Scientist: How does a helical minibinder grip a site that mixes greasy side chains with lysines, arginines and aspartates? It has to cover the first kind while finding partners for the charges. The target is an SRPBCC family protein from Actinomycetota.

Target sequence: MGRTTWRISSPAIEGRIAAPRAAVTVARVRVEESVEIARSPQEVWALVADPLNDPRWCRKVTSVEQSGPRAWRVVHKPVPLRPPAELRLEHLELDAPSRLRMREEDEASVFDVEYRLEPTPTGTRFTQVSEFEFKKLPRVLRKTFEHGVRRDVRAQLRALKGVLERGTST

Starting binder: SEELKREVRKIFERFSRKYPDIDFSFAERYILKAIEKNPSEENILDALFDLSMKFRGNDPYIEALEEVQEVVEKNSR

Predicted starting complex, target first:
């Protein structure tokens, strides 16, 4: 049994319809950000659809190891205020080269992430939609988390654009 | 922003008394420095996010940060 003690929603709680405790109403934070990339959707897809490439454009990712047909173990490097973290990444839906859905999860948090790649006259509009919640927080700092996730996603999209358009690095 | 800094200090003074075995001084200094540099709500929320990630799973710390968020929200109106 892998349940945590705070999940012990005992049926012995009398006088209530077996309603789960306070954790039943967990607010999800949703962030959507886009970037224009001067490369075809196929070129963008080749990079973003393989998690083994993530260290190339996700600066916080130090390593990725495949753990199943559609599952990977992802390690994030520590930053001044964030300890190292290991997450399980699973691809849920792939519609190459236009759409990818995945889930990243550790014992404290869940991210549901979608990539959308839309062709444009000059390349691709890449959109990342992230829905996020923390499992172990008694409450959700919704405004704070939305802001922080958006900041992190924007930085990743800028790096993605830079990596893919590198033909101008000289 | 002097008023916001005073409210933040009051919050952490109260939490330090309630939880004498927990050192809140890092979080307090980090937030006060953020306010001094740029008192905008966005900048302070960035600081709170960083701290929330660092102290995730530490309920007393997260509770203190929630009170700071509430004060910051009131101050931005």

Colleague: The binder's third helix lies along the target helix carrying T144, H147 and R151, while its fourth meets the target's loop residues L137 and L141. All structures and binding outcomes here are computed, with nothing measured.

Scientist: Does the binder mutation K54→I, in helix 3, damage the interface?

Colleague: No, predicted binding holds. Isoleucine keeps lysine's contact with the target's L81 and adds R82, while binder D50 leaves L81. We keep the starting design.

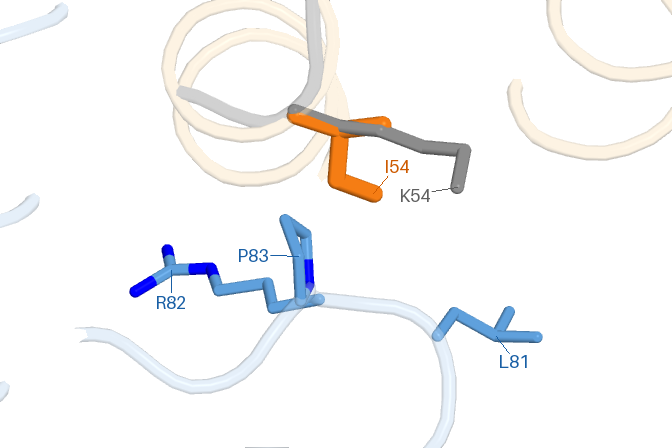
K54→I near L81, R82 and P83, with the old binder overlaid on the new pose, the old side chain gray, the new one orange and target residues blue. Only one of the repeated predictions is pictured each time, with dashes for its possible hydrogen bonds; the text follows the consensus of the predictions, so the two can differ.

Scientist: What's the outcome of Q69→E, in helix 4?

Colleague: A predicted improvement. Glutamate keeps glutamine's packing on target L141 and its hydrogen bonds to T144, and adds one to the backbone of K143. A carboxylate plausibly suits the free backbone NH groups near the start of that helix. This becomes the current lead.

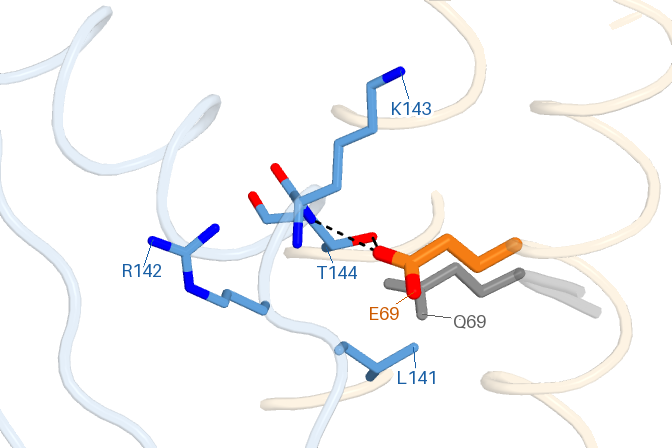
Q69→E beside target L141, K143 and T144.

Scientist: Is binding lost with L45→I, in helix 3?

Colleague: Yes, predicted binding declines sharply. Leucine rests against the target's K143, T144 and H147, whereas the isoleucine candidate has no reliable placement. The shape of the side chain may matter here.

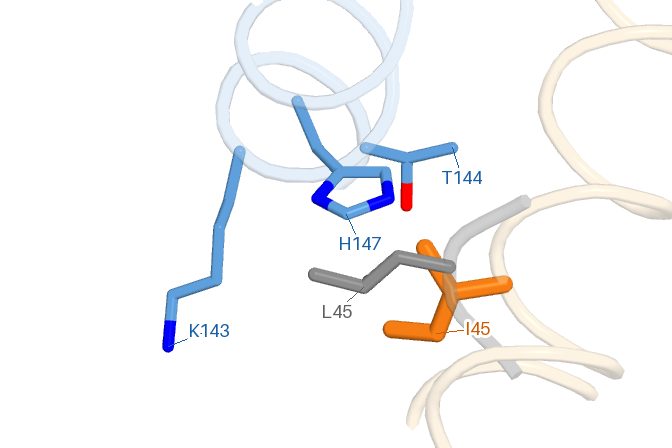
L45→I with target K143, T144 and H147.

Scientist: Does F49→Q, a turn further along, hurt?

Colleague: No, binding likely holds. Glutamine still touches target T144 and F145, though not G148, so the ring seems dispensable for holding this level. The current lead stays.

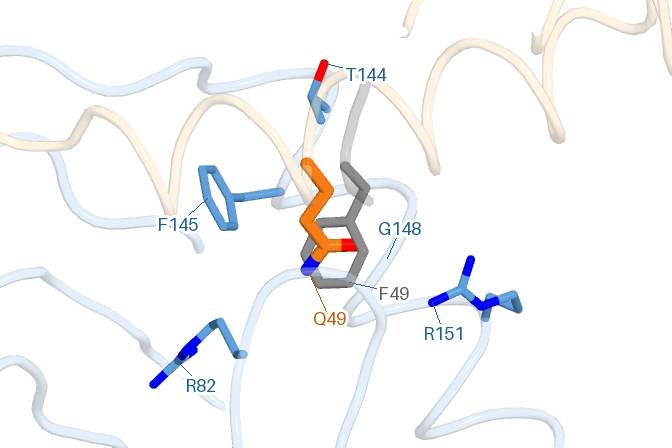
F49→Q near target T144, F145 and G148.

Scientist: What comes of L45→H?

Colleague: A large predicted reduction. Again, no dependable pose replaces leucine's fit against the target helix. Since both a branched isomer and a polar ring fare badly, I infer a need for leucine's particular shape.

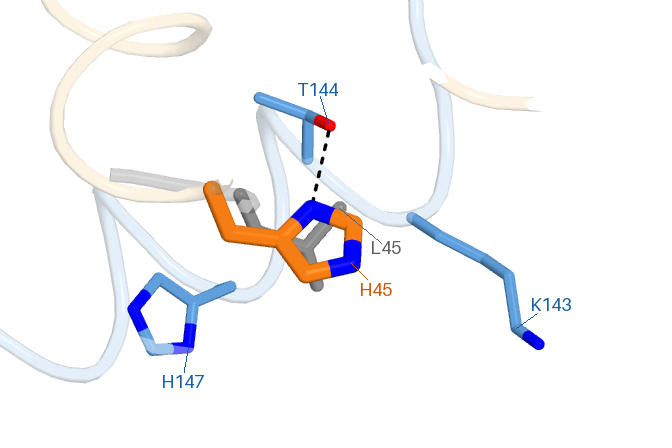
L45→H with target K143, T144 and H147.

Scientist: Is binding lost with E69→D?

Colleague: Yes, it's expected to fall steeply. Aspartate keeps the target's L141 contact and a hydrogen bond to T144, but loses the backbone bonds to K143 and T144. It has the charge but apparently lacks the reach.

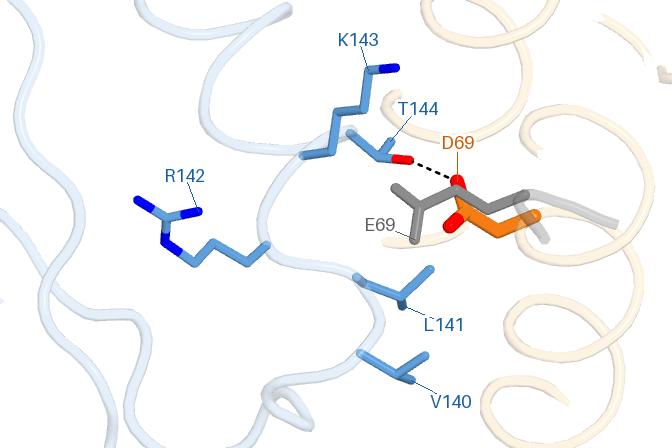
E69→D beside target L141, K143 and T144.

Scientist: Does D46→E, in helix 3, damage the interface?

Colleague: Yes, binding likely suffers. The salt bridge to target R151 survives, but the hydrogen bond to H147 goes. The shorter acid seems better placed to serve both, and a new bridge from binder E66 to target R139 doesn't compensate.

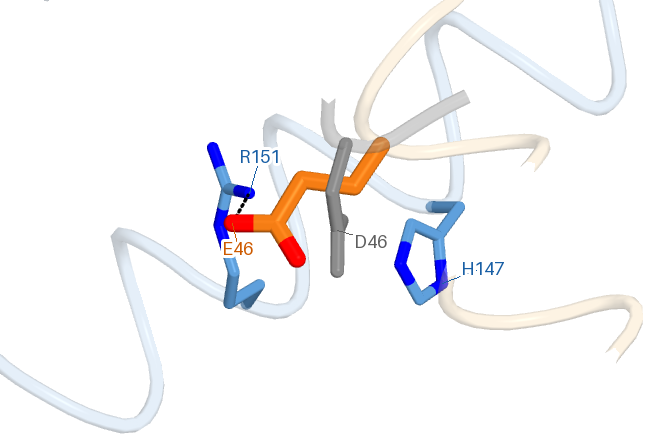
D46→E with target H147 and R151.

Scientist: What's the outcome of S52→I, in the same helix?

Colleague: A predicted reduction. Serine sits against the target's F145, while isoleucine meets L141 and T144 instead. Binder E69 loses its bond to the T144 backbone, and E73 leaves K143, so the added bulk may disturb its neighbors.

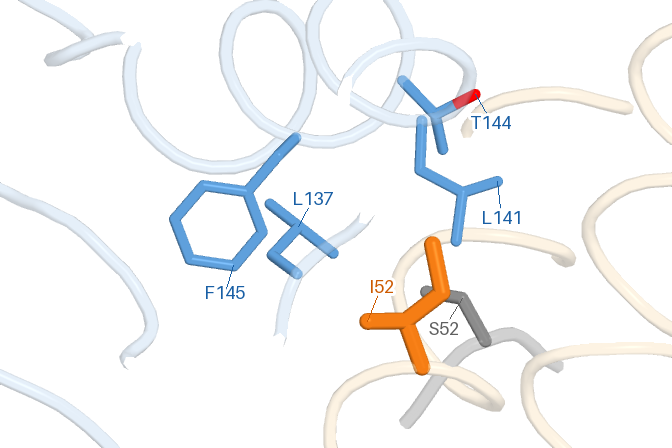
S52→I among target L141, T144 and F145.

Scientist: Is binding lost with D46→Y?

Colleague: Yes, the modelled decline is large. Tyrosine lies against target G148, R151 and D152 and hydrogen-bonds to D152. But it gives up the R151 salt bridge and the H147 bond, which appear to be worth more.

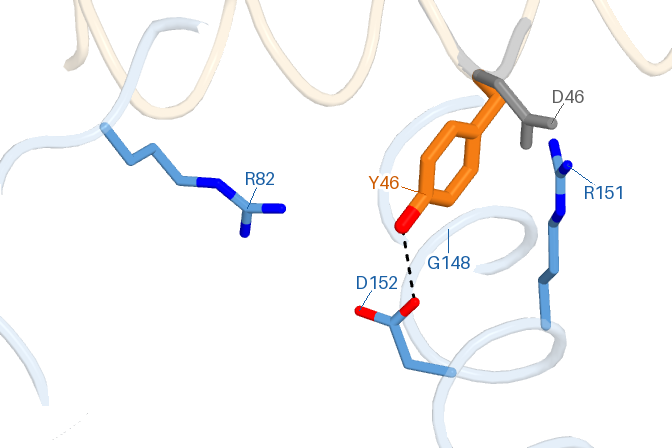
D46→Y near target G148, R151 and D152, with the old binder overlaid on the new pose.

Scientist: Does E66→Y, in helix 4, do any harm?

Colleague: No, binding likely holds, although the pose shifts. Both side chains rest on the target's V140 and L141, which suggests that the charge is optional. We keep glutamate.

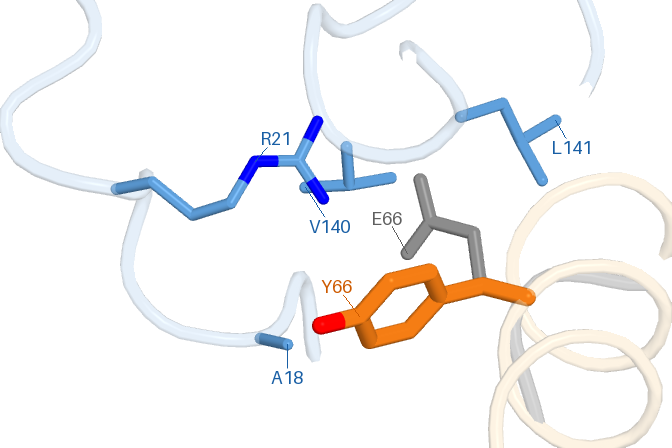
E66→Y near target V140 and L141, with the old binder overlaid on the new pose.

Scientist: What does F49→M do to binding?

Colleague: No meaningful shift is predicted. Like glutamine, methionine keeps target T144 and F145 but misses G148. The current lead stands.

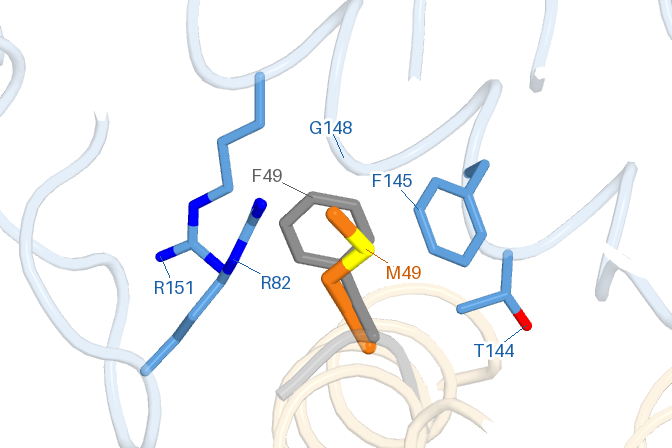
F49→M near target T144, F145 and G148.

Scientist: Is binding lost with F49→Y?

Colleague: No, a large gain is predicted. The ring keeps its contacts with target T144, F145 and G148, and the side chain now hydrogen-bonds to D152. Phenylalanine, glutamine and methionine all lack that bond, so the hydroxyl is the probable cause. This candidate becomes the current lead.

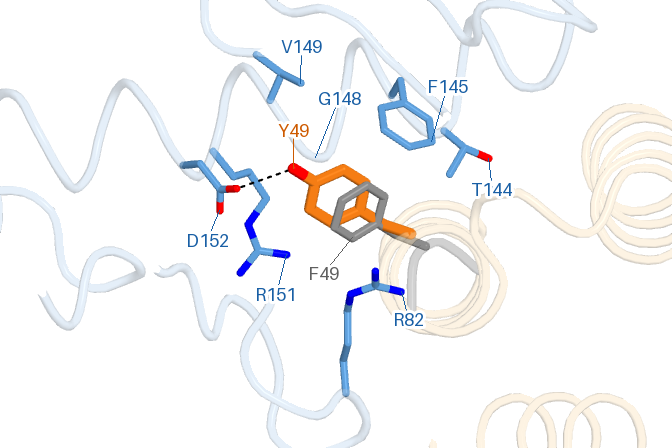
F49→Y with target T144, F145, G148 and D152.

Scientist: Does E63→R, in helix 4, damage the interface?

Colleague: No, predicted binding holds. Glutamate only grazes the target's L137, and arginine leans on it more fully. Reversing the charge seems immaterial at this edge, and we keep E63.

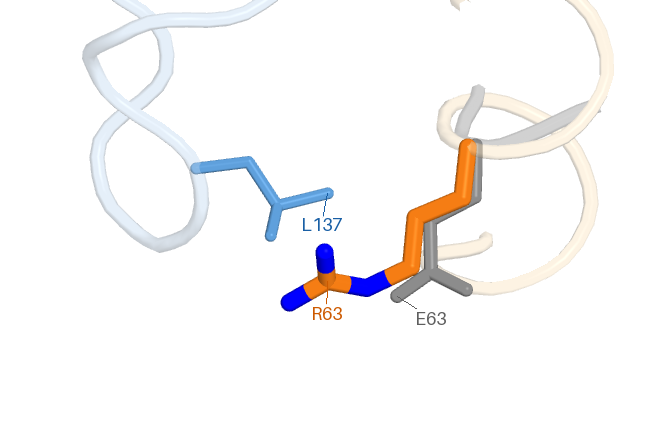
E63→R beside target L137.

Scientist: What's the outcome of R56→F, in the loop after helix 3?

Colleague: A large predicted reduction. Despite the like charge of the target's R82 nearby, arginine forms a salt bridge with D106 and a hydrogen bond with S109. Phenylalanine trades these for greasy contacts with I13, F134 and L137, and binder Y49 loses D152. Those polar links probably help position the binder.

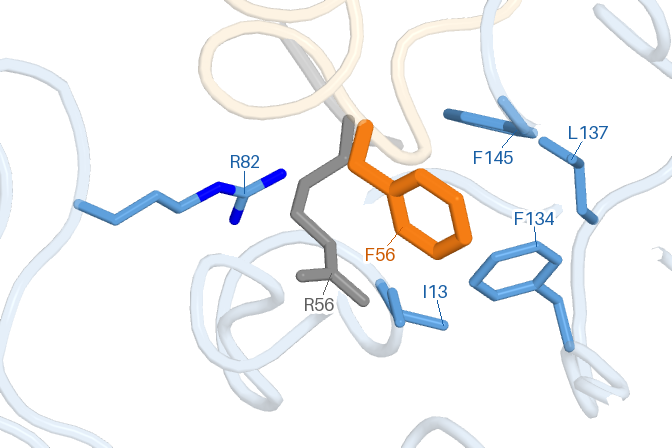
R56→F near target I13, F134 and L137, with the old binder overlaid on the new pose.

Scientist: Is binding lost with M53→L, in helix 3?

Colleague: No, it's predicted to be preserved. Leucine still covers target F145 and picks up P78, while a backbone hydrogen bond to R82 disappears. The trade looks even, so methionine stays.

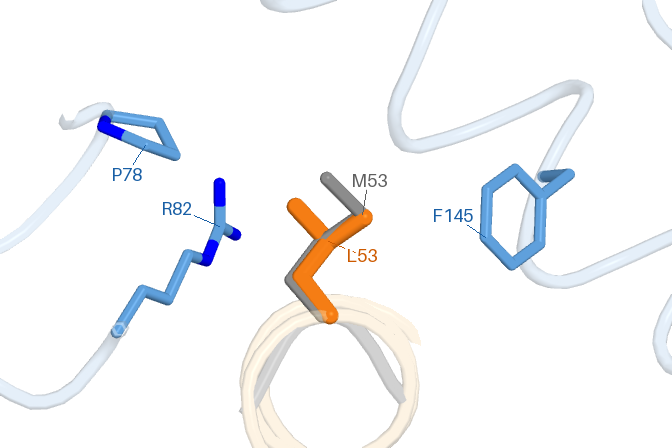
M53→L with target P78, R82 and F145, with the old binder overlaid on the new pose.

Scientist: Does E42→S, early in helix 3, weaken the interface?

Colleague: Yes, binding likely suffers badly. Packing against the target's H147 gives way to a backbone hydrogen bond, and the pose shifts. Binder Y49, D50 and K54 lose contacts with D152, V79 and L81, respectively. Glutamate may brace this end, though the local change alone hardly explains so large a drop.

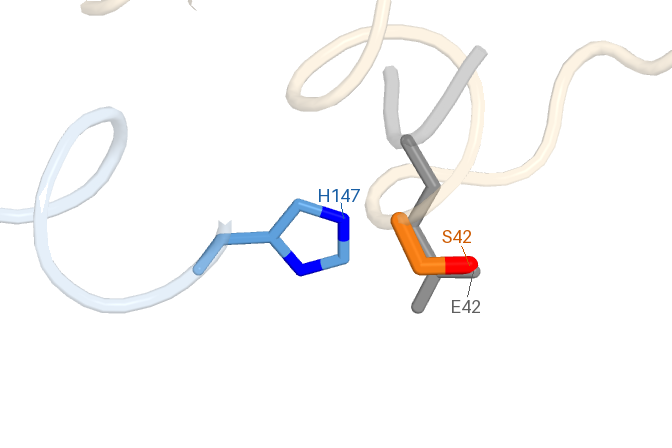
E42→S beside target H147.

Scientist: What comes of D46→W?

Colleague: A large predicted reduction, with no trustworthy pose to inspect. Tryptophan cannot supply the acid that pairs with target R151 and H147, and its bulk may be hard to accommodate.

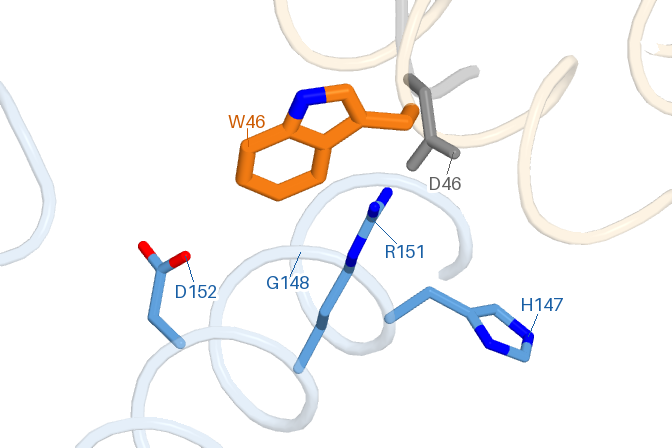
D46→W near target H147, R151 and D152.

Scientist: Which design is best overall?

Colleague: The one carrying Q69→E + F49→Y. Its modelled interface is confident, and its predicted binding is far better than the starting design's.

Final binder: SEELKREVRKIFERFSRKYPDIDFSFAERYILKAIEKNPSEENILDALYDLSMKFRGNDPYIEALEEVEEVVEKNSR

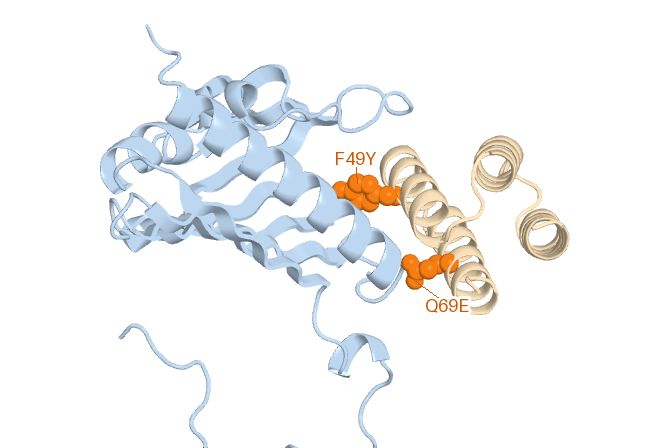
The final complex, with the target pale blue, the binder pale orange and the side chains that differ from the start as orange spheres.

Scientist: So what does this target want from a binder?

Colleague: The predictions favor well-placed polar groups around a close-fitting core. On the binder, that means tyrosine at 49 reaching the target's D152, and glutamate at 69 meeting the backbone around K143 and T144. They also favor aspartate at 46 for H147 and R151, arginine at 56 for D106 and S109, leucine at 45 against T144 and H147, and glutamate at 42 against H147.

Binder positions 53, 54, 63 and 66 each tolerate the substitution tried, with no predicted gain. The predictions argue against changing the length of the acids at 46 and 69, reshaping L45, shrinking E42, enlarging S52, or trading the charges at 46 and 56 for aromatic bulk.